The site on this Burkholderia H-NS histone family protein posed a problem of mixed chemistry. Its helices and a short loop presented hydrophobic side chains, which favor burial, among charged and polar ones, which need water or a hydrogen-bonding partner. The starting binder was an 81-residue minibinder that met this surface with two helices. All structures and binding effects here were computed and would need confirming by experiment.

Target: MTSKSYVELCAELEALQGQVEEARQAEMHQVVVEIRKRAEAYGLTAADIFGSLPRSGQRSRRAPAAVRYRDPDTGRTWSGRGRQPQWIAQAADREQYRVA

Starting binder: SEQQQQQRADEAMDRWLKNVLRNLDRIERRVKAQKASGASAERQRLQLEFLAEAREYFSEEPEWFQRVMRRRRRARARANQ

This is the structural model for those sequences.
Amino acid sequence: MTSKSYVELCAELEALQGQVEEARQAEMHQVVVEIRKRAEAYGLTAADIFGSLPRSGQRSRRAPAAVRYRDPDTGRTWSGRGRQPQWIAQAADREQYRVA
Amino acid sequence: SEQQQQQRADEAMDRWLKNVLRNLDRIERRVKAQKASGASAERQRLQLEFLAEAREYFSEEPEWFQRVMRRRRRARARANQ
Repeated sequence: MTSKSYVELCAELEALQGQVEEARQAEMHQVVVEIRKRAEAYGLTAADIFGSLPRSGQRSRRAPAAVRYRDPDTGRTWSGRGRQPQWIAQAADREQYRVA
Repeated sequence: SEQQQQQRADEAMDRWLKNVLRNLDRIERRVKAQKASGASAERQRLQLEFLAEAREYFSEEPEWFQRVMRRRRRARARANQ
């Protein structure tokens, strides 16, 4: 049996340890996905288990307001209610963006 | 260094697992505190069973992995002497 050098064995050990950690993380990811599904099925919030949600989702729970203005260059929209967006405030005539 | 990067990753994983377990405990206390009867009591029971399963999973690590990590810690300690 051909023996490998000490340096070769150290390199293989480090590579194998890296492979083990990658496999563990992949398996953990699959379990997290399954637990998220089951939590939602039982009426629990998956974010309460695993951490914070992105900021945008919670503030948009109201029924969508009708869109009255759209910026054709960026695709941004505004309902005409609430605070004026900067792209509307900067326009000389906001009627150029009106869609309803 | 590579050794420092690996240590930070291990510590981050450990903190994440502890946070998950803490969150599961908090949710369990909230669910237990809810007053429920009939179909709501059955849902509550299923929620508690699910939370117990999740806690058990995140409280465990494979034995072979723990053994590898203990050997790595011992090798590092010897190198420092």

Each design added substitutions to the baseline, the best binder up to that point. Because they came in pairs, explanations of individual effects are inferences.

## Design 1

p.Phe50Tyr/p.Val68Leu vs. the baseline: predicted far weaker, and not kept. No reliable complex emerged. On binder helix 2, Phe50 had nestled among target Ile35, Arg38, Ala39, Tyr42, Leu44 and Ile49, while Val68 only grazed target Gln17. An added hydroxyl may have suited that largely nonpolar pocket poorly.

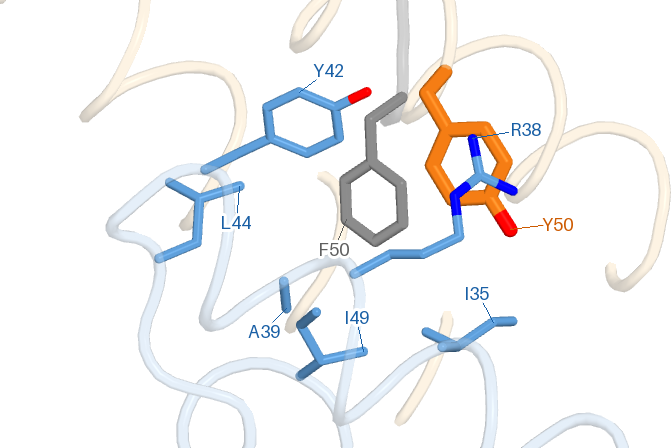
p.Phe50Tyr overlaid on the earlier pose near target Ile35, Tyr42 and Leu44, with the old side chain gray, the new one orange and target residues blue. These views use one predicted model apiece and draw its polar contacts as dashes; the discussion ignores those that don't recur across predictions.

## Design 2

The modelled interface for p.Glu61Gln/p.Trp64His was likely better than the baseline's, and both substitutions were carried forward. On helix 2, Gln61 traded a salt bridge to target Arg24 for a hydrogen bond and also lay against target Met28. His64 rested on Arg24, whereas Trp64 had touched target Val20. A neutral amide may have suited this border between charged and greasy surface.

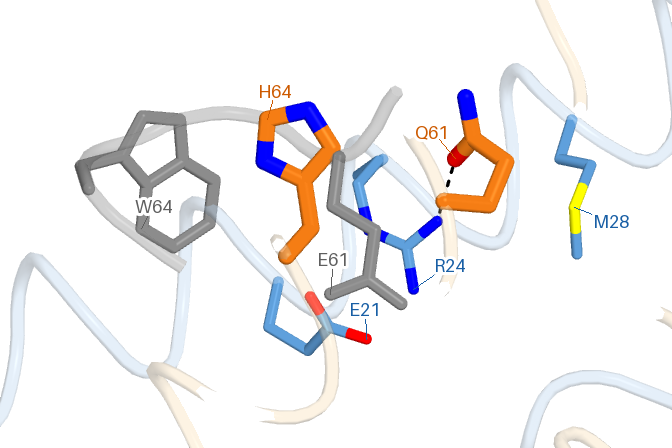
p.Glu61Gln/p.Trp64His beside target Glu21, Arg24 and Met28.

## Design 3

In terms of predicted binding, p.Leu17Phe/p.His64Ala was a step backward, and it was dropped. Phe17, on helix 1, touched target Met28 as leucine had, but Ala64 no longer reached target Arg24. Binder Tyr57 and Phe58 also lost Met28, suggesting that the bulkier ring or the missing histidine unsettled nearby packing.

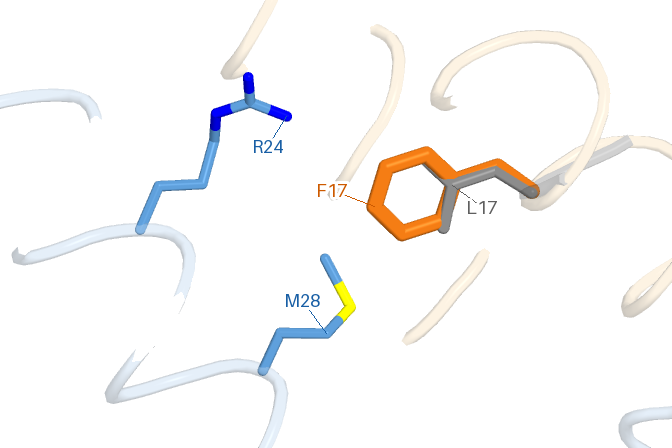
p.Leu17Phe near target Arg24 and Met28.

## Design 4

p.Ala54Val/p.Phe65Gln vs. the baseline: predicted stronger, making it the new baseline. On helix 2, Val54 settled against target Ile35, which alanine had only brushed. Gln65 hydrogen-bonded to target Arg24, which phenylalanine had hardly met, and binder His64 gained a bond to the same arginine. Better matching of nonpolar and polar partners apparently outweighed some lost packing elsewhere.

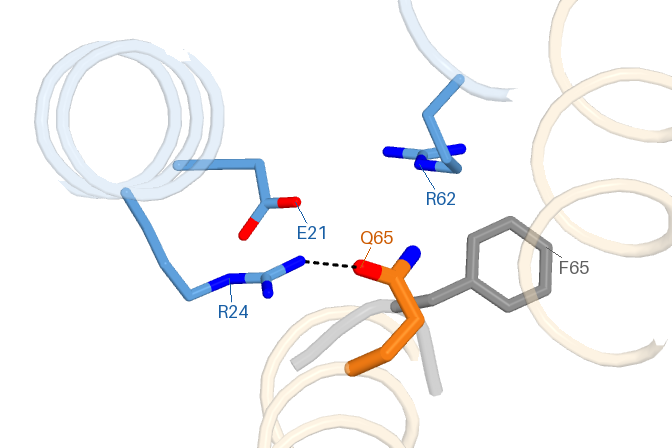
p.Phe65Gln with target Glu21, Arg24 and Arg62.

## Design 5

The modelled interface for p.Arg26Ala/p.Gln47Tyr was likely worse than the baseline's, so the pair was discarded. Binder Arg26 and Gln47 had hydrogen-bonded to the backbone of target Asp48 and Tyr42, respectively. Both bonds vanished, as did binder Arg30's salt bridge to Asp48. Tyr47 lay against target Tyr42 and Leu44, but that seemingly did not compensate.

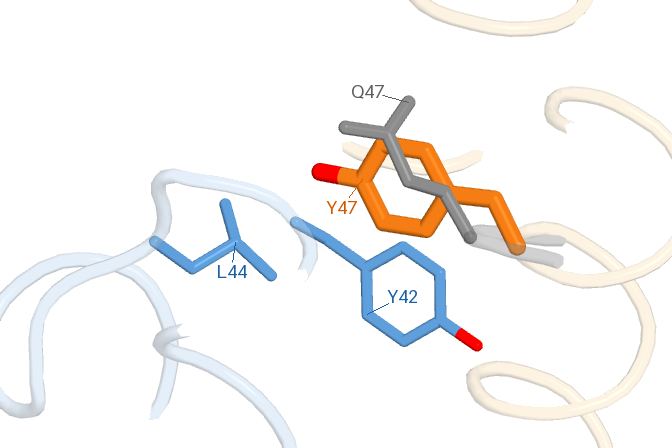
p.Gln47Tyr beside target Tyr42 and Leu44.

## Design 6

In terms of predicted binding, p.Arg30Lys/p.Phe50His was a large step backward and was rejected. Lys30, on helix 1, did not sustain arginine's salt bridge to target Asp48. His50 stayed in the pocket, gaining target Ile35 but losing Leu44. Its smaller, more polar ring was plausibly costlier to bury.

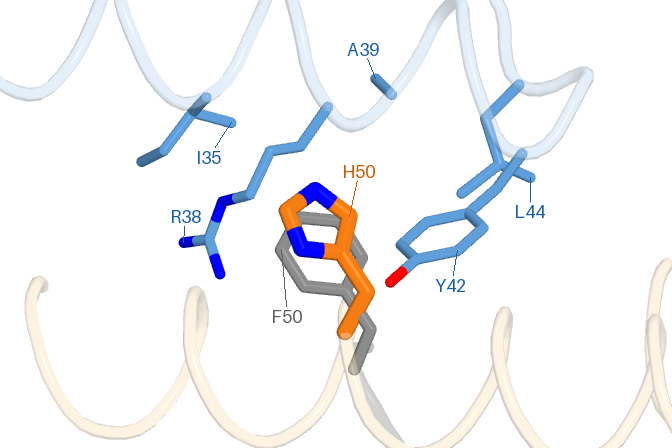
p.Phe50His among target Ile35, Arg38, Ala39, Tyr42 and Leu44.

## Design 7

p.Leu24Trp/p.Arg76Leu vs. the baseline: predicted far weaker, and not kept. Trp24 touched target Ile49 as leucine had, but the binder shifted and its His64 lost target Arg24. Position 76 made no lasting contact either way, so the bulky indole on helix 1 was the likelier cause.

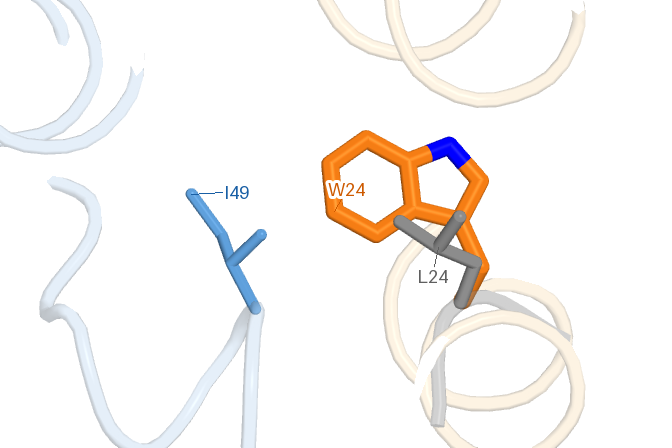
p.Leu24Trp beside target Ile49.

## Design 8

The modelled interface for p.Val54Gln/p.Arg76Glu was likely equal to that of the baseline, which stayed in place. Gln54 retained valine's contact with target Ile35, perhaps through its methylene groups. Position 76 still had no stable partner, consistent with its tolerating a charge reversal.

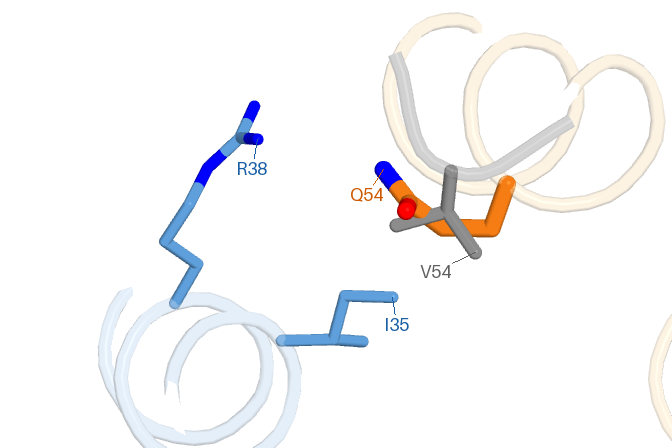
p.Val54Gln near target Ile35 and Arg38.

## Design 9

In terms of predicted binding, p.Val20Thr/p.Leu51Val was a step backward, and it was dropped. Thr20, on helix 1, still met target Phe50 but brought a hydroxyl to a nonpolar contact. The shorter Val51 scarcely reached target Leu44, which leucine had covered, and binder Gln47 lost that residue too. Both substitutions probably reduced hydrophobic burial.

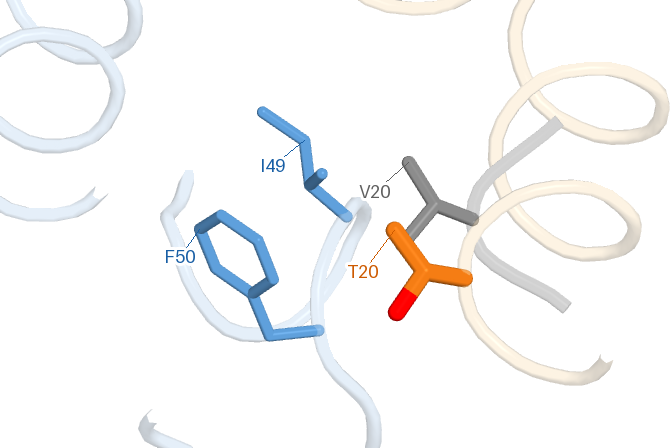
p.Val20Thr near target Ile49 and Phe50.

## Design 10

p.Val20Met/p.Phe50Gln vs. the baseline: predicted far weaker, and not kept. No dependable binding mode was found. Gln50 removed the ring that had sat among target Arg38, Ala39, Tyr42 and Leu44, while Met20 lengthened a side chain already touching target Phe50. Either could have been responsible.

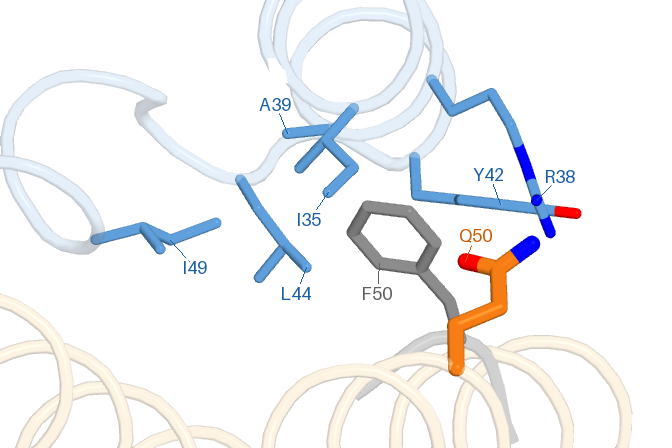
p.Phe50Gln overlaid on the earlier pose, among target Ile35, Arg38, Ala39, Tyr42, Leu44 and Ile49.

## Design 11

The modelled interface for p.Leu51Phe/p.Glu53Tyr was likely worse than the baseline's, so the pair was discarded. Tyr53 gave up glutamate's salt bridge to target Arg38 for glancing contacts. Phe51 added target Ile49 to its Leu44 contact, but binder Gln47 and Phe50 lost Leu44, possibly through crowding. Binder Arg30's bridge to target Asp48 also disappeared.

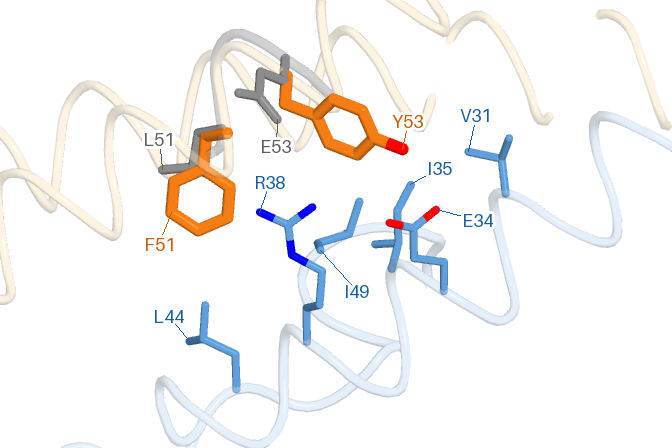
p.Leu51Phe/p.Glu53Tyr near target Ile35, Arg38, Leu44 and Ile49.

## Design 12

In terms of predicted binding, p.Asp10Glu/p.Val20Phe was a large step backward and was rejected. The binder could not be placed reliably. Its Asp10 had made no lasting contact and changed conservatively, which pointed to Phe20: the space beside target Phe50 was probably too small for a ring.

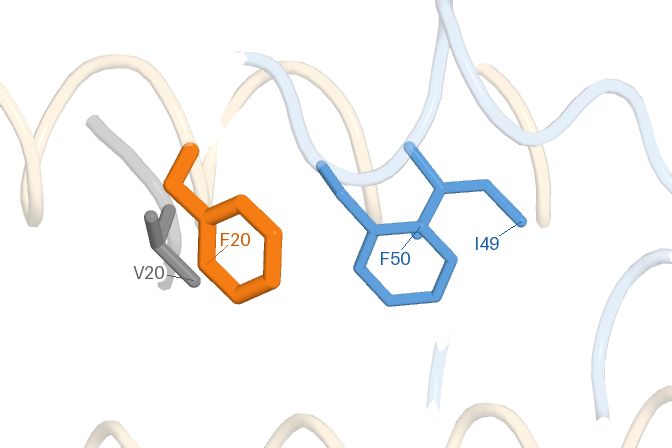
p.Val20Phe near target Ile49 and Phe50.

## Design 13

p.Arg30Pro/p.Gln61Asn vs. the baseline: predicted far weaker, and not kept. Pro30 removed the salt bridge to target Asp48 and may have distorted helix 1. Asn61, one methylene shorter than glutamine, held neither target Arg24 nor Met28. The binder also moved on the target.

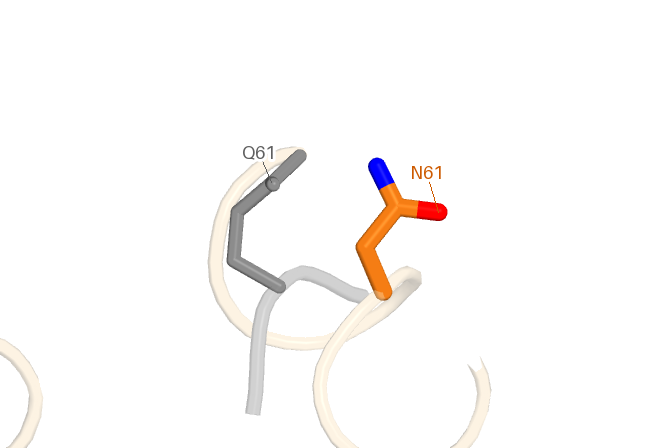
p.Gln61Asn, with no target residue close enough to be drawn.

## Design 14

The modelled interface for p.Trp16Met/p.Gln61Pro was likely far worse than the baseline's, so the pair was discarded. No credible complex formed. Binder Trp16 had spanned target Val32, Phe50, Leu53 and Arg61, a surface methionine probably could not cover. Pro61 removed the amide that had bonded to target Arg24 and risked kinking helix 2.

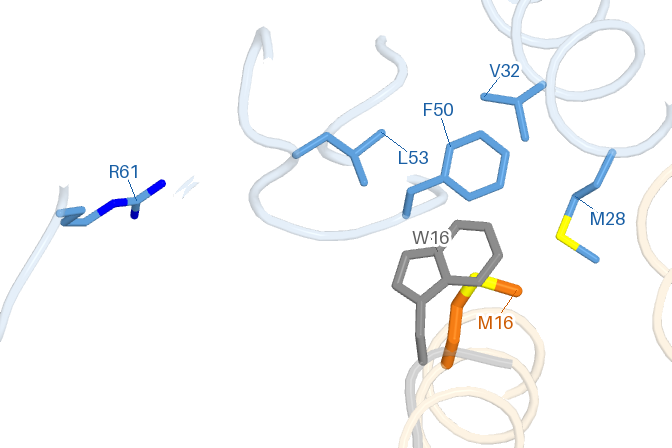
p.Trp16Met among target Met28, Val32, Phe50, Leu53 and Arg61.

## Design 15

In terms of predicted binding, p.Ile27Val/p.Pro62Tyr was an improvement and became the baseline. Val27 kept isoleucine's contact with target Asp48 but lost Ile49, and position 62 had no lasting contact before or after. These contacts did not explain the gain. Removing proline may have steadied helix 2; elsewhere, binder Arg71 gained a hydrogen bond to target Gln17, and binder Met13 reached target Gln25.

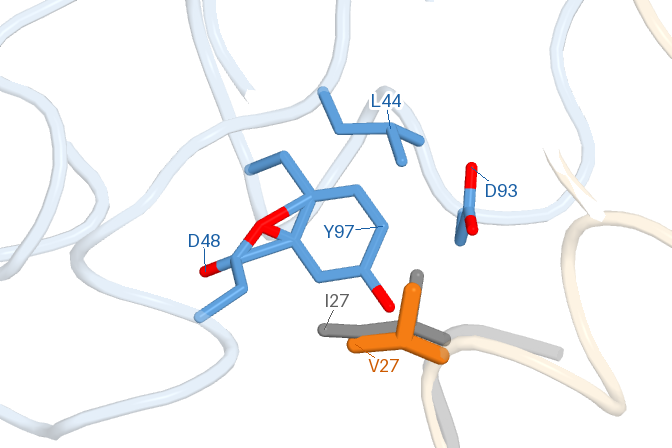
p.Ile27Val with target Leu44, Asp48, Asp93 and Tyr97.

## Design 16

p.Val20Ile/p.Arg43Met vs. the baseline: predicted equivalent, and not adopted. Ile20 preserved the contact with target Phe50. Met43 leaned on target Tyr42, which arginine had only skimmed, while binder Gln47 lost target Leu44. Alongside the threonine, methionine and phenylalanine variants, this suggested that position 20 preferred a compact, branched hydrocarbon.

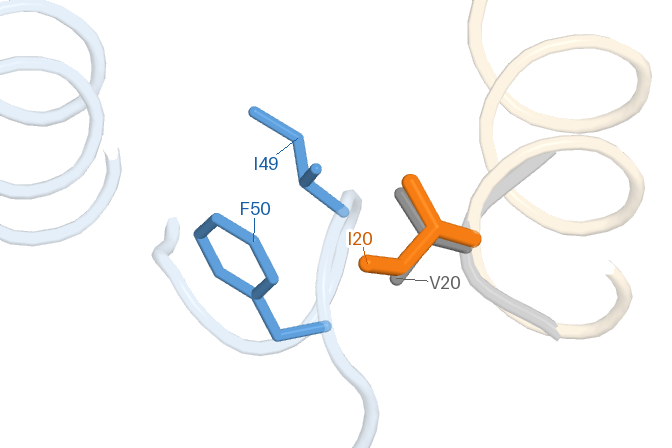
p.Val20Ile near target Ile49 and Phe50.

## What the target wants

Design 15 was the best overall, predicted to bind far better than the start and with a confidently modelled interface. It carried p.Ile27Val/p.Ala54Val/p.Glu61Gln/p.Pro62Tyr/p.Trp64His/p.Phe65Gln.

Final binder: SEQQQQQRADEAMDRWLKNVLRNLDRVERRVKAQKASGASAERQRLQLEFLAEVREYFSEQYEHQQRVMRRRRRARARANQ

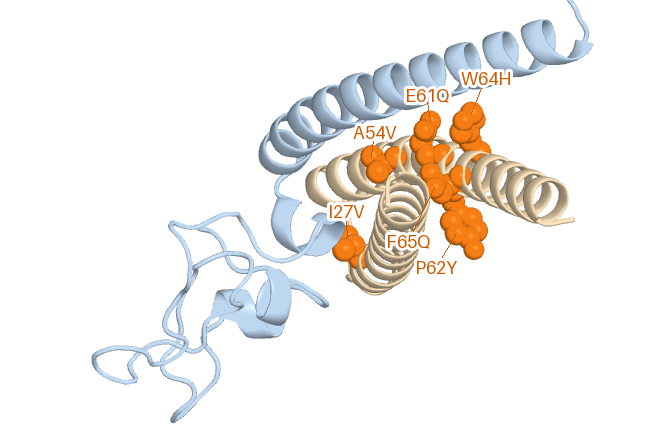
The final complex, with the target pale blue, the binder pale orange and side chains that differ from the start as orange spheres.

The predictions favored a closely fitted hydrophobic center. Binder Phe50 filled the pocket by target Ala39, Tyr42 and Leu44, and every design replacing it fared far worse. Binder Trp16, Phe58 and valine or isoleucine at 20 surrounded target Phe50. Binder Leu24 and Leu51 covered target Ile49 and Leu44, respectively, while valine or glutamine at 54 met target Ile35.

Around that center, the predictions favored polar side chains with enough reach: binder Gln61, His64 and Gln65 for target Arg24, binder Glu53 for target Arg38, and binder Gln47 for the backbone of target Tyr42. Designs replacing binder Arg30 fared far worse, although its salt bridge was not among the final contacts.

They disfavored large rings at binder positions 20 and 24, polar groups at 50, shorter side chains at 51, 61 and 64, and proline within the helices, though none of these changes was tested alone.